A proline sits in a loop on the surface of this target, a site-specific adenine DNA methyltransferase from Pseudomonas. A phenylalanine lies close by, and lysines and arginines surround the pair. The starting design, a helical minibinder of 89 residues, lay across this patch with its second and third helices.

Target sequence: MASAEYKEEVARRPLEPLIRWAGSKKKLIPLLKANMPKTFNKYIEPFCGSACLYFSLRPTKAVLSDINKELIVSYKTIKKDSKKITERLLGVEKCKTEYLRLRELDPSTLDEVERSYRFIYLNRFCFNGVYRTNREGRFNVPMGTKTGNLPTPAKISDCAKALKGASLIYGDFKKTLKYIEQGDFVYLDPPYTKEGAKNRGEYGHGSFNYQDIPTLISYLEKIDEKGAYFLLSYSCDSALLDLLPSRWYKLELSVNRHVAGFKQHRSIAKEVLVANYELASL

Starting binder sequence: MTWRELLRRVREAKRRVRRALRELGNLTGKQRFELKFIVDALEFIEDTAIEQIEAGESGEGSEEVRSYYEFYQDMEREYEEIVRRARAR

All structures and effects on binding described here were computed by a structure prediction model, not measured.

The proline was the target's Pro142, and the phenylalanine its Phe127. The binder's Ala41, Phe44 and Phe71 gathered around Pro142, while its Phe33 and Phe37 rested against the target's Lys96 and Leu100. Acidic binder residues reached out to the basic rim. Each variant was made from the best design so far and compared with it.

The first variant combined D40S and D47N on the binder's second helix. Asp40 had formed a salt bridge with the target's Arg103, whereas Asp47 had no lasting contact. With these mutations in place, predicted binding was weaker than for the starting design, and they were dropped. Ser40 only grazed Arg103, Asn47 still had no partner, and the binder's Phe37 lost touch with the target's Leu100. The missing salt bridge was the likeliest cause, although both mutations removed negative charge from a binder facing a positive surface.

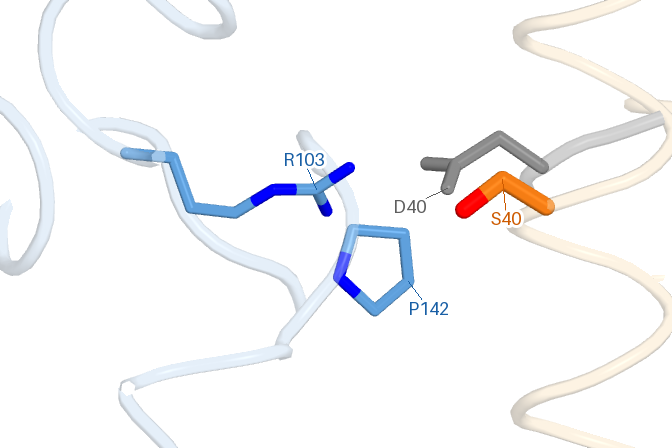
D40S is shown with the target's Arg103 and Pro142, with the old side chain in gray, the new one in orange and target residues in blue. Dashes in these pictures mark polar contacts in a single prediction; the text follows the consensus of the predictions, so the two can differ.

Next came M1W and F44M. The binder's Met1 had made no regular contact, but its Phe44 had nestled among the target's Phe127, Arg132, Asn140, Val141 and Pro142. Due to this pair, the predicted interaction was severely undermined, and the model could no longer place the binder reliably. Suspicion fell on position 44, since flexible methionine lacks the broad, flat face of a ring, but the two mutations were not tested separately.

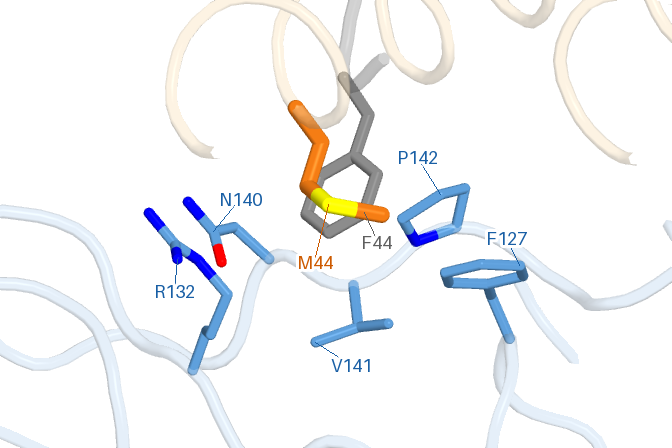
F44M is shown with the target's Phe127, Arg132, Asn140, Val141 and Pro142.

A41Y, made alone, put a large aromatic group where the binder's alanine had touched the target's Pro142. It left the design a much weaker binder in the prediction, with no dependable pose, and was discarded. An alanine at an interface can look like room for improvement, but it may mark a point of very close approach. Here the tyrosine probably had nowhere to fit.

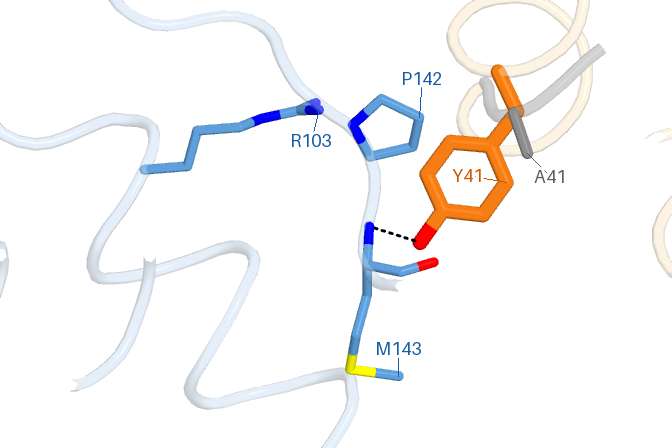
A41Y is shown with the target's Arg103, Pro142 and Met143.

The following variant paired F44K with F71Y. Both binder rings had contacted the target's Phe127 and Pro142, and Phe71 had also lain against Thr145. This variant was expected to bind the target less well, so the starting design stayed. Lys44 retained contact with Asn140 and Pro142 but brought its positive charge near Arg103. Tyr71 made a hydrogen bond to the backbone of the target's Met143.

The binder also shifted, gaining a salt bridge from its Glu54 to the target's Arg135. It lost the contact of Ala41 with Pro142, the salt bridge from Glu51 to Arg132 and the hydrogen bond from Asp74 to Thr145. Trading a well-enclosed ring for a repelled charge plausibly explained the decline, and the tyrosine's own effect could not be read from this pair.

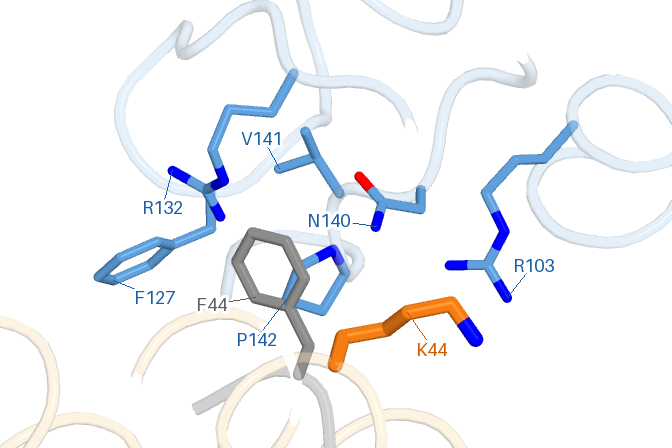
F44K is shown with the target's Arg103, Phe127, Arg132, Asn140, Val141 and Pro142.

A41D and E57Q altered the alanine beside the target's Pro142 and a binder loop glutamate that had paired with the target's Lys194. Against the target, this form was predicted to perform far worse than the starting design, and it was set aside. Asp41 still touched Pro142, but Gln57 hardly reached Lys194. In a shifted pose, the binder's Glu54 found the target's Arg200, while Phe33 left Lys96 and Leu100, and Phe37 left Lys96. A carboxylate is costly to bury against a nonpolar ring, which may have displaced the helix, though the lost salt bridge could have contributed.

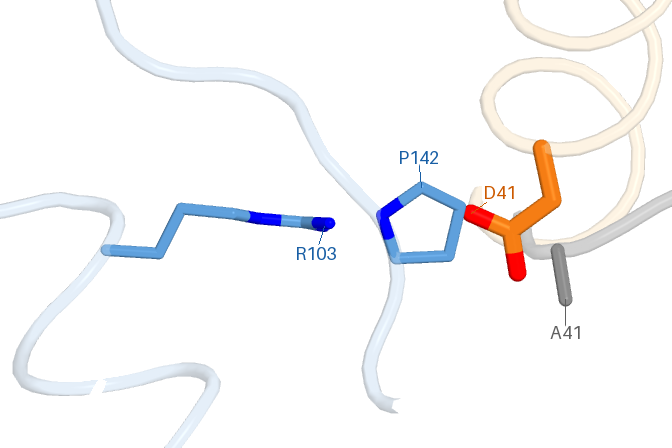
A41D is shown with the target's Arg103 and Pro142.

F37L shrank a binder side chain that had contacted the target's Lys96, Leu100 and Met143. With leucine in place, computed binding was stronger, and this became the best design so far. Of those partners, Leu37 kept only Lys96, so the contacts did not explain the gain. Perhaps a smaller hydrophobic group let the helix settle more comfortably. Touching more of the target does not necessarily mean fitting it better.

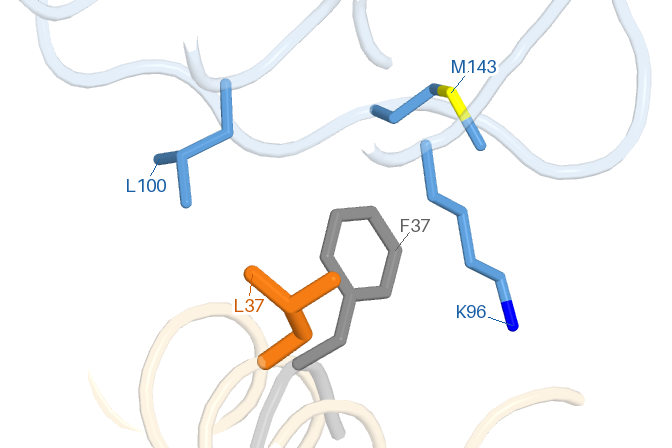
F37L is shown with the target's Lys96, Leu100 and Met143.

On that background, E51D was combined with F71Y. The binder's Glu51 had formed a salt bridge with the target's Arg132 and leaned on Arg200, while Phe71 had sat against Phe127, Pro142 and Thr145. Due to these mutations, the modelled interaction was reinforced, and both were carried forward alongside F37L.

The shorter Asp51 gave up the salt bridge but stayed against Arg200. Tyr71 preserved the ring's contacts and added a hydrogen bond to the backbone of the target's Met143. Tyrosine can suit such a spot because it offers a nonpolar face and a polar tip. That bond was an attractive explanation, but neither mutation was tested alone, and the same bond had appeared in the F44K variant without rescuing it.

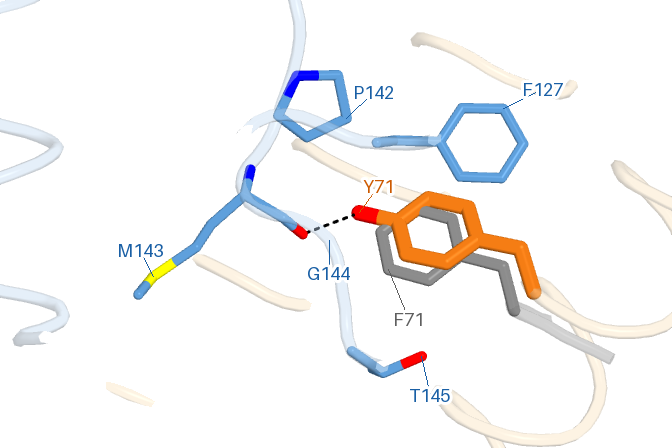
F71Y is shown with the target's Phe127, Pro142, Met143, Gly144 and Thr145.

D40E and Y71E then lengthened the binder acid paired with the target's Arg103 and replaced the tyrosine lying against Phe127, Pro142 and Thr145. They left the design a far weaker predicted binder and were not kept. Glu40 maintained the salt bridge. Glu71 touched Phe127, Gly144 and Thr145 and made hydrogen bonds to Thr145 and the backbone of Lys146, but it lost Pro142 and the bond to Met143.

Elsewhere, the binder's Ile45 met the target's Phe127 and its Glu63 paired with the target's Lys27, while Phe33 parted from Lys96. The new polar contacts apparently could not replace an aromatic ring against the proline, though D40E may have shared the blame.

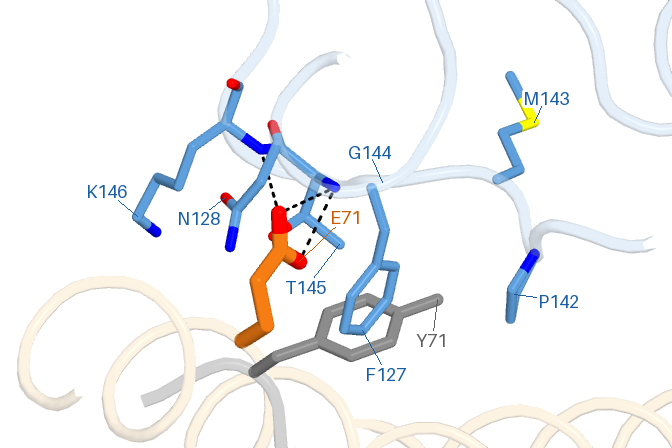
Y71E is shown with the target's Phe127, Asn128, Pro142, Met143, Gly144, Thr145 and Lys146.

E34D shortened a binder glutamate that formed a salt bridge with the target's Lys96 in the best design so far. This variant was expected to bind about as well, and it was not adopted. Asp34 kept the salt bridge and also rested against the lysine, whose long, flexible side chain could presumably accommodate either acid.

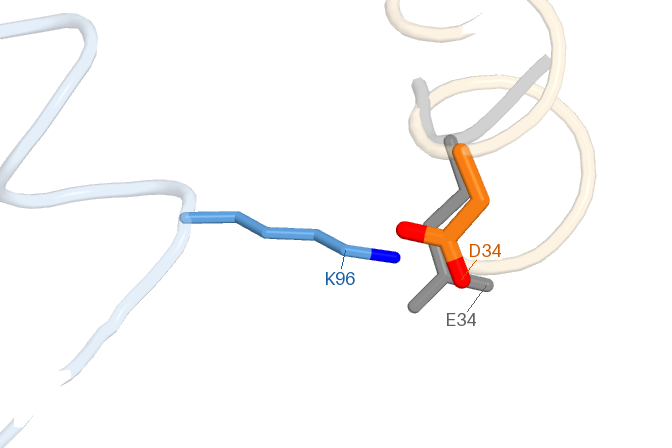
E34D is shown with the target's Lys96.

A41V added just two methyl groups to the binder alanine touching the target's Pro142. Against the target, the valine form performed worse in the prediction, so alanine stayed. Val41 still touched Pro142, but the binder's Tyr71 no longer did. Even modest extra bulk seemed to hold a neighboring ring away from the proline, in keeping with the poor showing of the tyrosine and aspartate variants at this position.

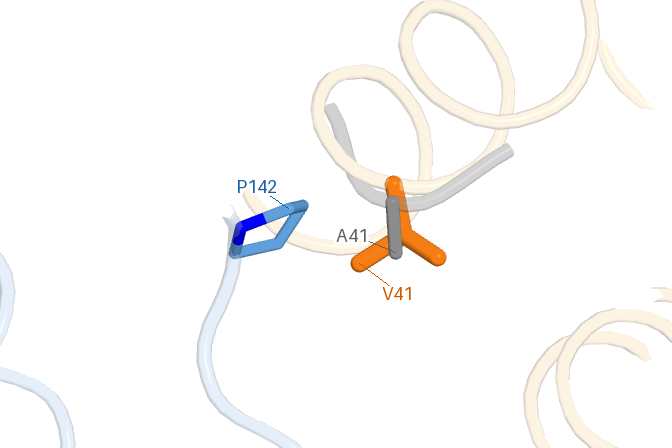
A41V is shown with the target's Pro142.

Y71A removed the binder ring that had contacted the target's Phe127, Pro142 and Thr145, along with its hydrogen bond to Met143. With alanine there, predicted binding was far weaker than for the best design so far, and no trustworthy pose emerged. Because this discarded mutation stood alone, it showed directly how much the model relied on that side chain. A methyl group probably left too much of the surface uncovered.

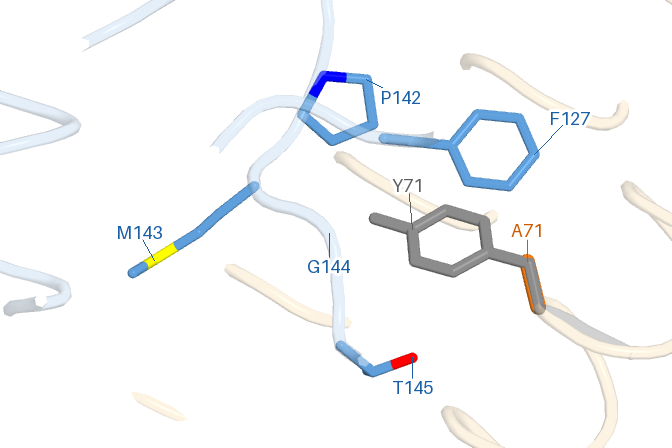
Y71A, laid onto the earlier design's pose, is shown with the target's Phe127, Pro142, Met143, Gly144 and Thr145.

L37N and A41M changed binder residues one helical turn apart, which had touched the target's Lys96 and Pro142, respectively. Due to these mutations, the computed interaction was badly undermined, and the binder's placement became uncertain. Neither was kept. Methionine fitted the pattern of crowding at position 41, but asparagine also made a hydrophobic position polar, and their effects could not be separated.

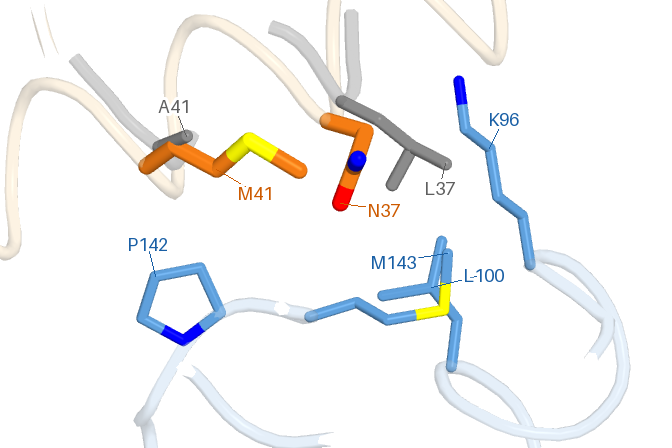
L37N and A41M are shown with the target's Lys96, Leu100, Pro142 and Met143.

E54Y came together with S67L. The binder's Glu54 had only brushed the target's Lys198, while Ser67 had made a hydrogen bond to Asn128. The pair left the design about an equally good binder in the model and was not carried forward. Tyr54 lay against Lys198, and Leu67 made only glancing contact with Phe127 and Asn128. Either the hydrogen bond mattered little or the new tyrosine contact offset its loss.

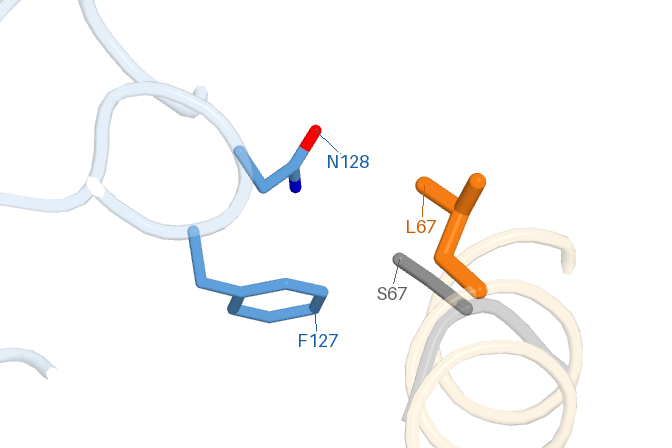
S67L is shown with the target's Phe127 and Asn128.

E57H and E63R removed two binder acids. Glu57 had paired with the target's Lys194, and Glu63 had skimmed His258 and Val259. This variant was predicted to bind much as before, so the best design so far stood. His57 rested against Lys194 without the salt bridge, and Arg63 came near the like charge of the target's Lys27. Water probably screened these peripheral charges. The result also hinted that A41D, more than E57Q, had hurt that earlier variant.

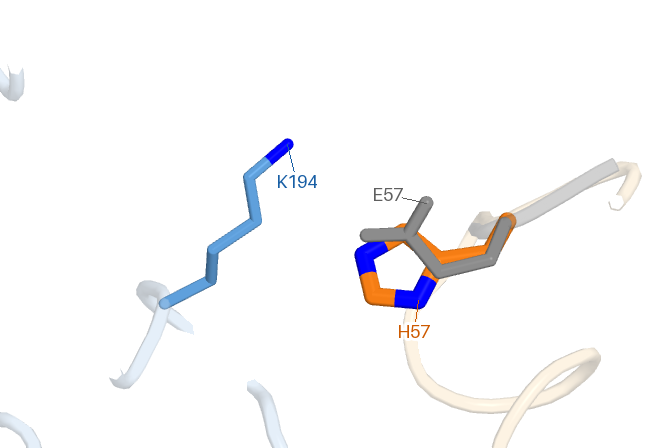
E57H is shown with the target's Lys194.

E34L and E54R replaced the binder glutamates that had paired with the target's Lys96 and brushed its Lys198. Against the target, this form was computed to perform on a par with the best design so far, and it was not retained. Leu34 lay along Lys96, while Arg54 scarcely reached the target's Gly196. A lysine has a hydrocarbon stem as well as a charged tip, so nonpolar contact may have stood in for the salt bridge.

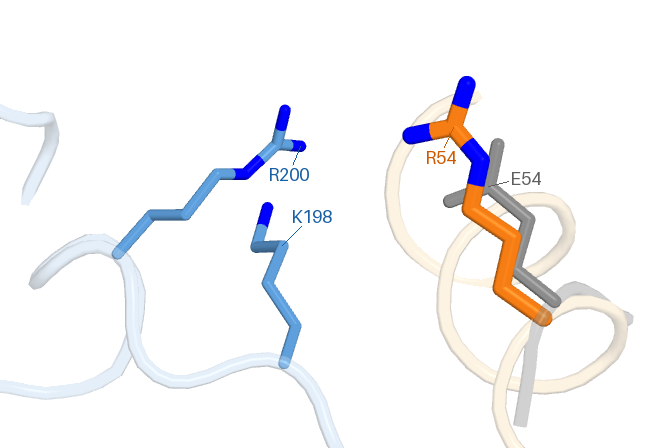
E54R is shown with the target's Lys198 and Arg200.

E63A and R77Y both fell on the binder's third helix, where Glu63 had lightly touched the target's His258 and Val259, and Arg77 had no consistent partner. With these mutations in place, predicted binding was about the same, and they were left out. Ala63 just grazed the target's Arg257, and Tyr77 found no steady contact. Both positions probably lay too far from the center to matter much.

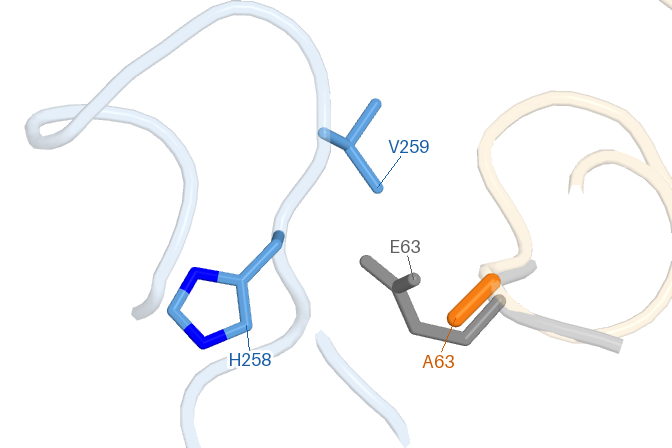
E63A is shown with the target's His258 and Val259.

The best design overall therefore carried F37L, E51D and F71Y. It was predicted to bind far better than the starting design, and its interface was modelled with confidence.

Final binder sequence: MTWRELLRRVREAKRRVRRALRELGNLTGKQRFELKLIVDALEFIEDTAIDQIEAGESGEGSEEVRSYYEYYQDMEREYEEIVRRARAR

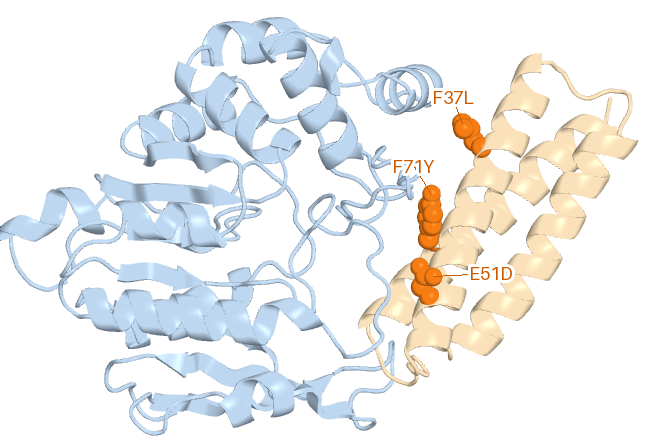
The whole final complex is shown with the target in pale blue, the binder in pale orange and the side chains that differ from the start as orange spheres.

For this target, the predictions favored a close, mostly nonpolar fit around Pro142 and Phe127. On the binder, that meant phenylalanine at position 44, nothing larger than alanine at 41, and an aromatic ring at 71, with the tyrosine of the best design also reaching the backbone of the target's Met143. Leucine was preferred to phenylalanine at binder position 37, beside the target's Lys96. An acid at 40 seemed worth keeping for the target's Arg103, and the best design had aspartate at 51 against Arg200. Binder positions 34, 54, 57, 63, 67 and 77 tolerated the changes tried on the best design, without any gain. The predictions argued against adding bulk or charge at 41, and against trading the ring at 44 or 71 for a small, flexible or charged side chain, even when new polar contacts appeared in exchange.